User: How can a nanobody grip a surface that sets oily, aromatic side chains beside a cluster of negative charges? The target is the long-chain-fatty-acid–CoA ligase FadD13 from Actinomycetes.

Target sequence: MRIAGRIKDLVVRGGENISPREIEELLHTHPDIVDGHVIGVPDAKYGEELMAVVKLRNDAPELTIERLREYCMGRIARFKIPRYLWIVDEFPMTVTGKVRKVEMRQQALEYLRGQQ

Starting nanobody: EVQLVESGGGLVQPGGSLRLSCAASRFYFIMATMYWVRQAPGKGLEWVSEIGSFGNTTKYPDSVKGRFTISRDNAKNTLYLQMNSLRPEDTAVYYCAAKIALIQGGPGPPSRDYRGQGTLVTVSS

This is the structural model for those sequences.
């Protein structure tokens, strides 16, 4: 029996195991998104919540969380629609060129704590 | 209130080098694209360099490419500009600037651009 995706990459939201890959695949269909990654961040109600971390094309119009939700509606289950949107200029990378989700999660958490 | 404080300016001979520093405080430095702009006497602002929030992407106009190097130390909340092979036309007030991104869907202030007070670089015999 194979687990889809890596265990450390799963997001558990309200008891639901969510693979970021499914959401990331949808994000990559968006005409203005060059690259997108999904991470889990701590949440008091659900345990974790979903954050989309997205790089836009240089000429893209502003993408808001409201517009992203609108894009996702009807294309993916509602509980998988990201709560948060972080537009980035670049992603942190490993020496092998892979995105460092742990570092993105740590930075998002520090930001969200500072907003309390 | 966001603070950006430049230092390291001064008088240097043509062909010389200077390293500018920008100390950043009261915002999450790692959420910002950082850049340097300059203003020569009697001229408008000129973009000099840009560096991405994680330090992976740098950009330079042709006028300084190969001579100037932007870098950042996210642990120290500090932006740097190493300026080599300086020329009299590099004489300007150099400003540190930030474009701060926000995470949408939670509480937080709006996205804003900030600029420091500047540091004077004079390249002259």
């Amino acid at each position: 029996m194979r687990i889809a995706g890596r265990i450390k990459d799963l997001v558990v939201r309200g008891g639901e195991n969510i693979s970021p890959r499914e959401i990331e695949e949808l994000l990559h269909t968006h005409p203005d998104i060059v690259d997108g990654h999904v991470i889990g961040v701590p949440d008091a109600k659900y345990g974790e919540e979903l954050m989309a971390v997205v790089k836009l094309r240089n000429d893209a119009p502003e993408l808001t969380i409201e517009r992203l939700r609108e894009y996702c509606m009807g294309r993916i289950a509602r509980f998988k629609i990201p709560r948060y949107l972080w537009i980035v200029d670049e992603f942190p990378m490993t020496v092998t060129g892979k995105v460092r989700k742990v570092e993105m999660r740590q930075q998002a958490l520090e930001y969200l704590r500072g907003q309390q | 209130e966001v603070q950006l404080v430049e230092s390291g300016g001064g008088l240097v001979q043509p062909g010389g080098s200077l390293r500018l520093s920008c100390a950043a405080s009261r915002f999450y430095f790692i959420m910002a694209t950082m850049y340097w702009v300059r203003q020569a006497p009697g001229k408008g602002l000129e973009w000099v360099s840009e560096i991405g929030s994680f330090g992976n992407t740098t950009k330079y106009p042709d006028s300084v490419k190969g001579r100037f190097t932007i870098s950042r130390d996210n642990a120290k909340n500090t932006l740097y500009l190493q300026m080599n092979s300086l020329r009299p036309e590099d004489t300007a007030v150099y400003y540190c600037a930030a474009k701060i991104a926000l995470i949408q869907g939670g509480p937080g202030p709006p996205s804003r651009d900030y600029r420091g007070q500047g540091t004077l670089v004079t390249v002259s015999s």

Expert: It has to cover the nonpolar patch while offering polar partners to the acids. In the starting design, CDR1 and CDR3 lie against target W86 and Y111, while CDR2 hydrogen-bonds to target D89 and E90. All structures and binding changes here are computed, with nothing measured at the bench. Numbering is sequential along each chain, without an antibody scheme.

User: The first round tries M31E in CDR1. What happens?

Expert: Predicted affinity falls sharply. Methionine rests against target W86 and Y111, whereas the glutamate variant has no reliable placement. Burying a carboxylate against those rings probably costs it water without supplying a countercharge. The start remains the running best.

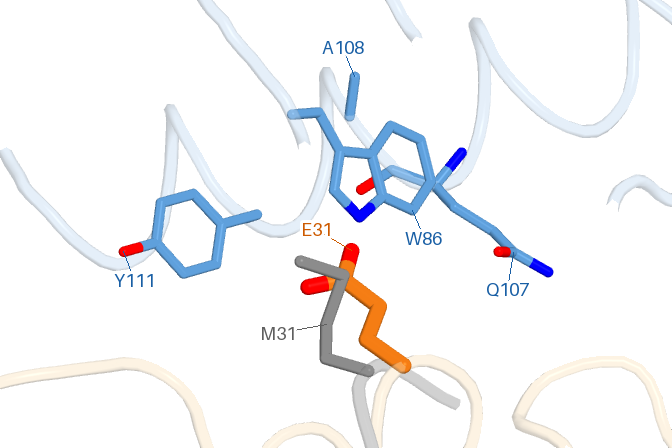
M31E overlaid on the earlier pose, with the old side chain gray, the new one orange, and target W86, Q107, A108 and Y111 blue. Here and below, any dashes link polar atoms that lie close in one sampled model; the description keeps to bonds found in a majority of the models.

User: What about F54N in CDR2?

Expert: The modelled interface deteriorates, and the edit is dropped. Phenylalanine spans target E90, F91, P92, E103 and Q107, and its backbone hydrogen-bonds to E90. With asparagine the pose is uncertain, perhaps because the short side chain cannot cover enough of that surface.

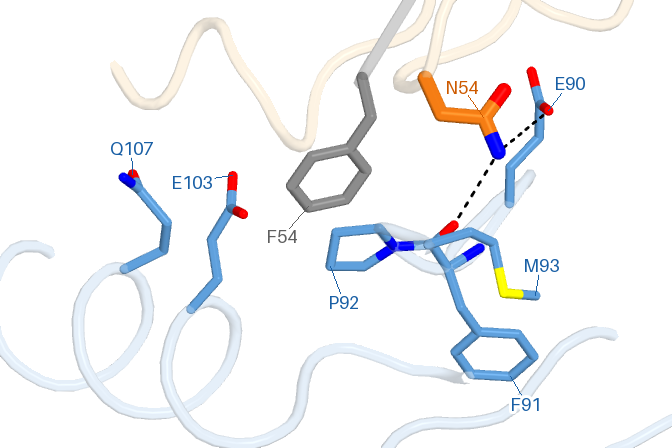
F54N beside target E90, F91, P92, E103 and Q107.

User: And P109R in CDR3?

Expert: The predicted effect is neutral, so proline stays. It only grazes target Q115, and arginine finds no lasting partner, which suggests that this side chain contributes little.

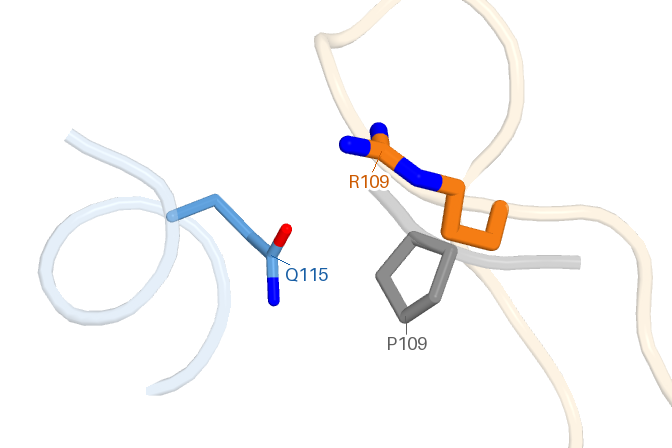
P109R with target Q115.

User: How does Y28R in CDR1 fare?

Expert: Predicted affinity rises, making this the running best. Tyrosine simply leans on target Y111. Arginine keeps that contact, lies along target E110 with a salt bridge to it, and hydrogen-bonds to Q107. Its long stem and charged tip seem suited to a helix that presents a ring beside an acid. Elsewhere, binder I103 gains a backbone hydrogen bond to target Y111.

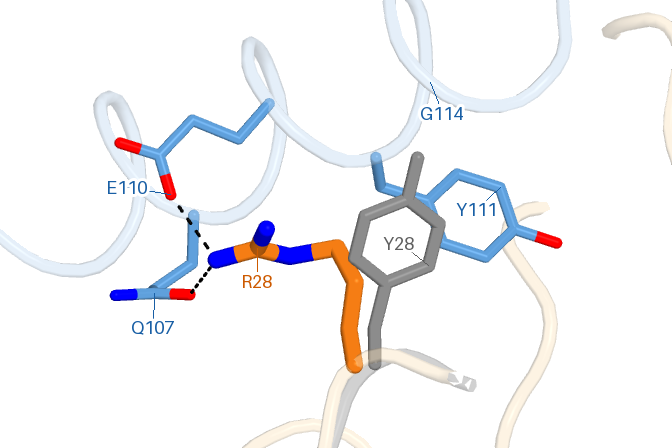
Y28R near target Q107, E110 and Y111.

User: With R28 in place, what does G52D do in CDR2?

Expert: The predicted effect is strongly negative, and glycine is retained. It makes only faint contact with target D89 and E90, and the aspartate variant cannot be placed with confidence. Crowding and repulsion between acids are both plausible causes.

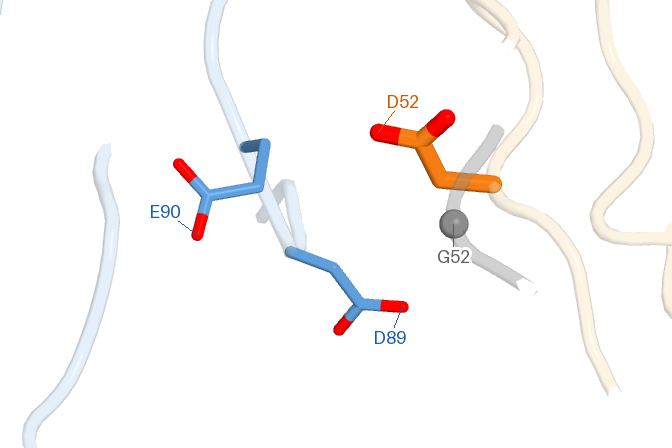
G52D beside target D89 and E90.

User: Back in CDR3, what comes of P109E?

Expert: Predicted affinity is essentially level, and the running best stands. Proline has no persistent target contact in this design, and glutamate merely brushes target Q115. Binder L102 loses its contact with target Y111 at no evident cost. Position 109 appears indifferent to either charge.

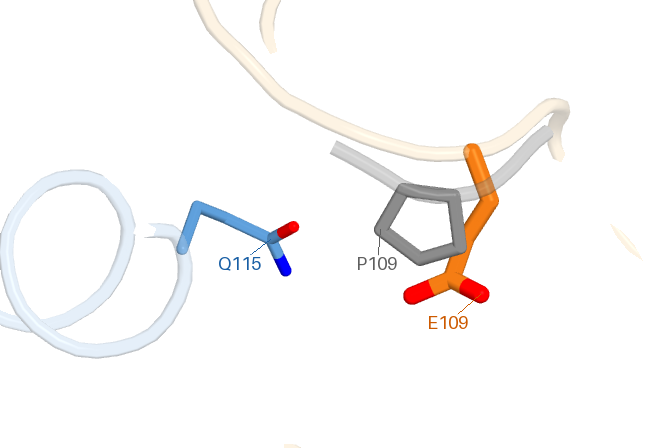
P109E with target Q115.

User: What does the round with I103R, also in CDR3, show?

Expert: The modelled interface deteriorates badly, so the edit is discarded. Isoleucine nestles among target M51, Y84, W86, A108 and Y111, while arginine leaves the complex without a dependable pose. This largely nonpolar pocket is probably a poor home for a long, charged side chain.

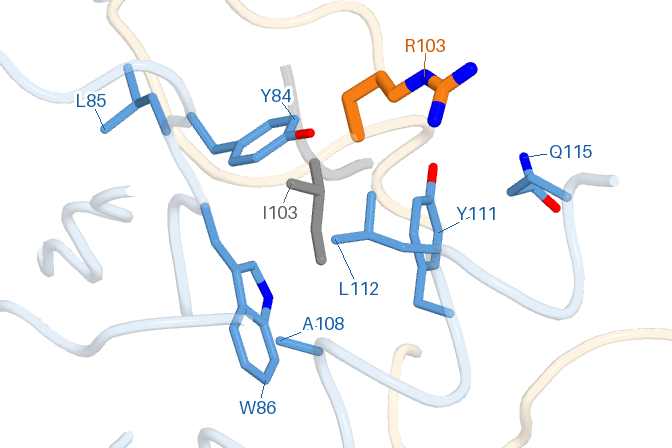
I103R overlaid on the earlier pose, with target Y84, W86, A108 and Y111.

User: And I103L?

Expert: Predicted affinity again falls steeply, and isoleucine stays. Leucine still touches target M51, Y84 and Y111, but loses W86, A108 and the backbone hydrogen bond to Y111. The two side chains are isomers that branch at different carbons, so the pocket seems to select for shape as well as oiliness.

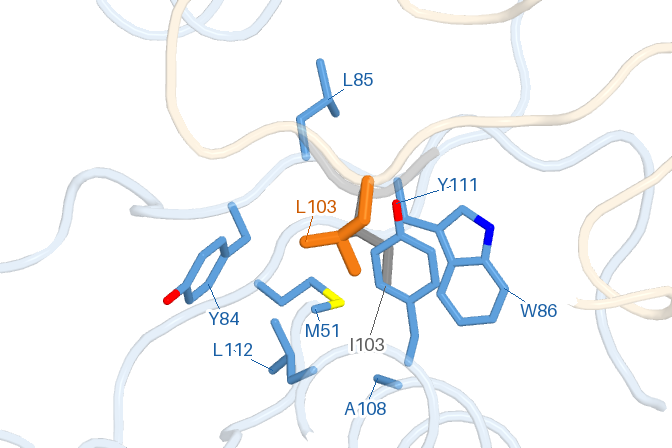
I103L among target M51, Y84, W86, A108 and Y111.

User: How about S53D in CDR2?

Expert: It has a large negative predicted effect and is not kept. Serine hydrogen-bonds to target D89 through its hydroxyl, and to D89 and E90 through its backbone. No convincing pose emerges with aspartate, likely because it replaces a hydrogen-bond donor with a negative charge facing those acids.

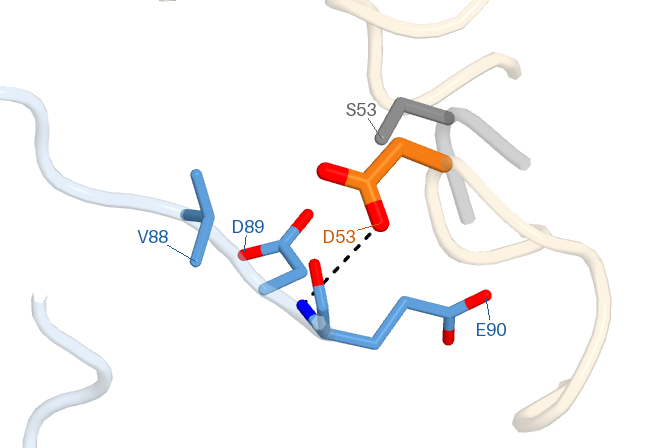
S53D beside target V88, D89 and E90.

User: What happens with I103F in CDR3?

Expert: The modelled interface deteriorates severely, leaving the running best unchanged. Phenylalanine keeps target M51, W86, A108 and Y111 and reaches L112, but gives up Y84 and the backbone bond to Y111. Neighbouring binder L102 trades its contact with target Y111 for a backbone hydrogen bond with target I87. The ring may be shifting the loop out of its preferred seat, despite touching much of the pocket.

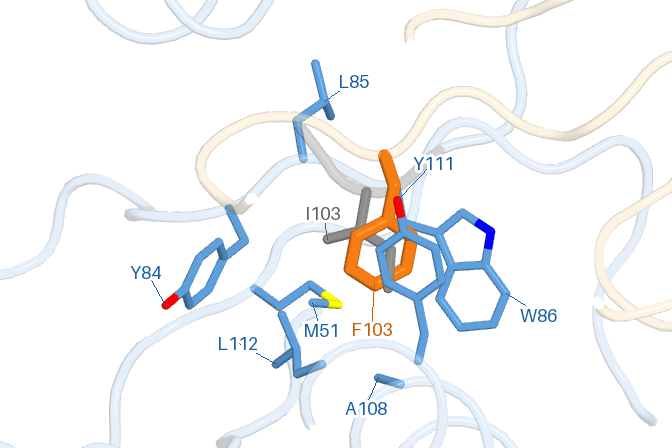
I103F among target M51, Y84, W86, Y111 and L112.

User: Further along that loop, what about P107G?

Expert: The modelled interface improves, and G107 joins R28 in the running best. Proline only skims target Q115, whereas glycine makes a backbone hydrogen bond to target E66. Removing the proline ring frees a backbone NH and allows new bends, which may let the loop settle differently. Binder P110 now meets target E62, although binder N56 loses its bond to the target F91 backbone and binder L102 leaves target Y111.

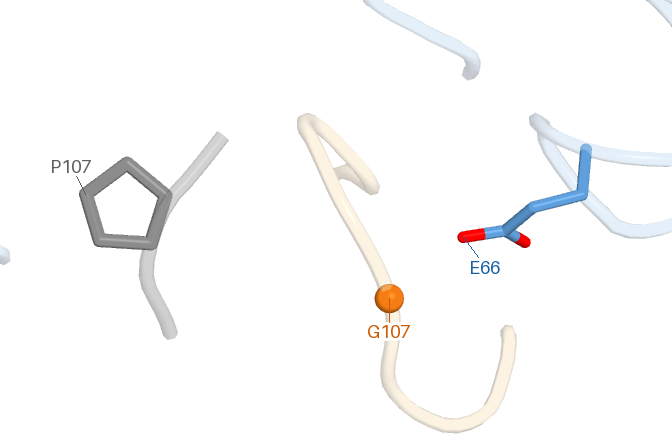
P107G with target E66, the old binder overlaid on the new pose.

User: On that design, how does R28F in CDR1 do?

Expert: Predicted affinity falls, so arginine remains. Phenylalanine lies against target E110 and Y111, as arginine does, but cannot form the salt bridge to E110. That points to the charge as a useful part of arginine's contribution.

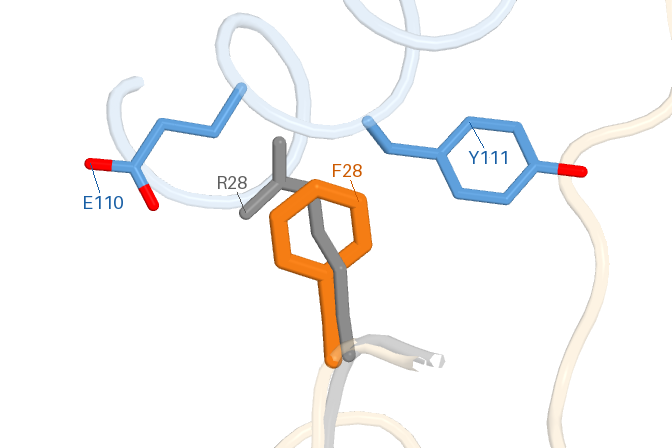
R28F beside target E110 and Y111.

User: What if S53D is tried with G107 present?

Expert: The predicted effect is still heavily negative, and serine stays. Its hydrogen bonds to target D89 and E90 are the same as before, and the aspartate variant again lacks a trustworthy pose. The edit in CDR3 apparently does nothing to relieve the likely repulsion at CDR2.

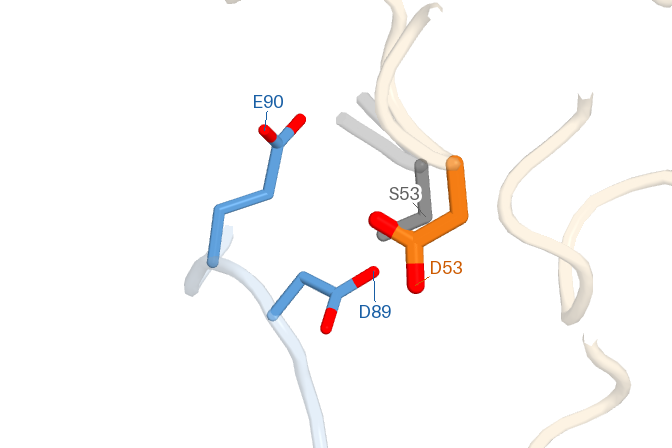
S53D with target D89 and E90.

User: And N56G, nearby in CDR2?

Expert: The modelled interface holds about steady, and the edit is not carried forward. Glycine loses asparagine's packing against target E90 but preserves the backbone hydrogen bond to it. The main chain seems to do the useful work here.

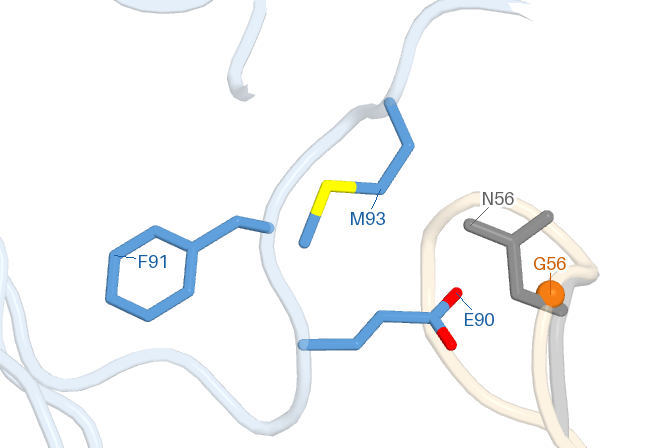
N56G near target E90, F91 and M93.

User: What does F54Q do in the same loop?

Expert: The predicted effect is positive, and Q54 enters the running best. In this background phenylalanine touches target E90, F91 and P92 and bonds to E90 through its backbone. Glutamine does the same, while binder N56 stops packing against target E90, so the contacts do not explain the gain. Glutamine may offer reach that the shorter asparagine lacks, though those two edits are made on different backgrounds.

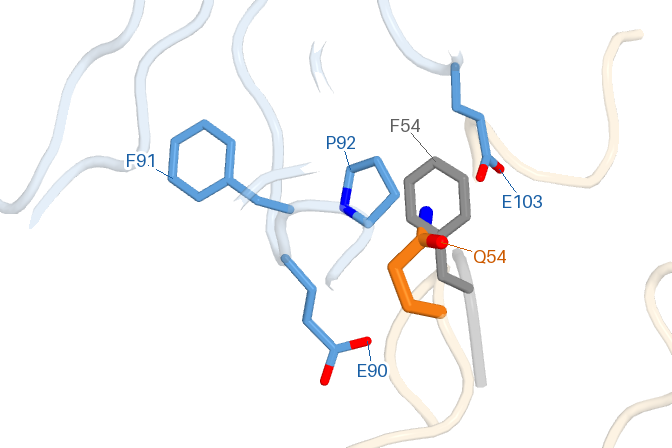
F54Q beside target E90, F91, P92 and E103.

User: How does the round with R28S in CDR1 turn out?

Expert: Predicted affinity falls, and arginine is kept. It hydrogen-bonds to target Q107, rests on E110 and Y111, and pairs its charge with E110. Serine holds no stable contact, presumably because it is too short to reach that helix.

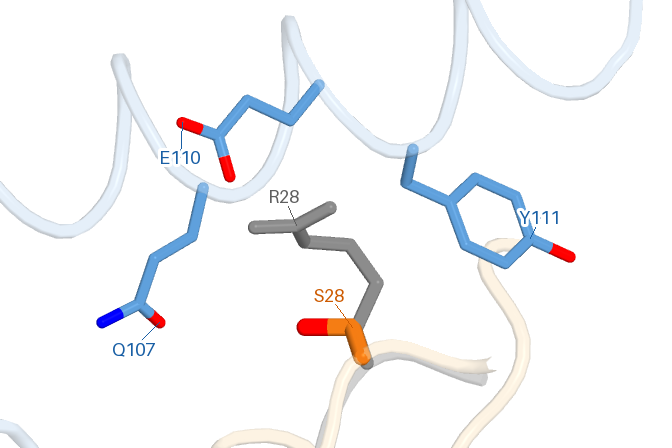
R28S near target Q107, E110 and Y111.

User: Which design ranks highest overall?

Expert: The one carrying Y28R, F54Q and P107G. Its predicted affinity is far above that of the start, and its interface is modelled with confidence.

Final nanobody: EVQLVESGGGLVQPGGSLRLSCAASRFRFIMATMYWVRQAPGKGLEWVSEIGSQGNTTKYPDSVKGRFTISRDNAKNTLYLQMNSLRPEDTAVYYCAAKIALIQGGGGPPSRDYRGQGTLVTVSS

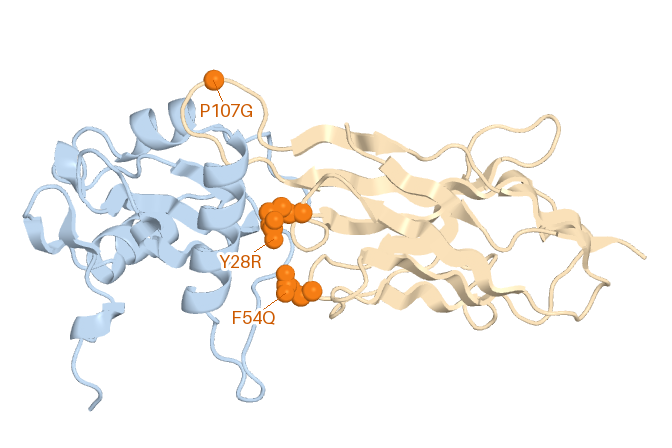
The whole final complex, with the target pale blue, the binder pale orange, and the side chains changed by Y28R, F54Q and P107G as orange spheres.

User: So what does this target want from a binder?

Expert: The predictions favor isoleucine at binder 103, fitted among target M51, Y84, W86, A108 and Y111, with binder M31 covering W86 and Y111 alongside it. At binder 28 they favor arginine, which both reaches target Y111 and pairs with E110. Against target D89 and E90 they favor an uncharged CDR2 rich in backbone hydrogen bonds, with glycine at 52, serine at 53 and glutamine at 54. Glycine at binder 107 offers its backbone to target E66. Binder Q104 also bonds to the target backbone at L63, I65 and L85, although no edit tests its importance.

Binder positions 56 and 109 tolerate the replacements tried. The predictions argue against acids at binder 31, 52 or 53, asparagine at 54, losing the positive charge at 28, and changing the shape at 103, even to leucine.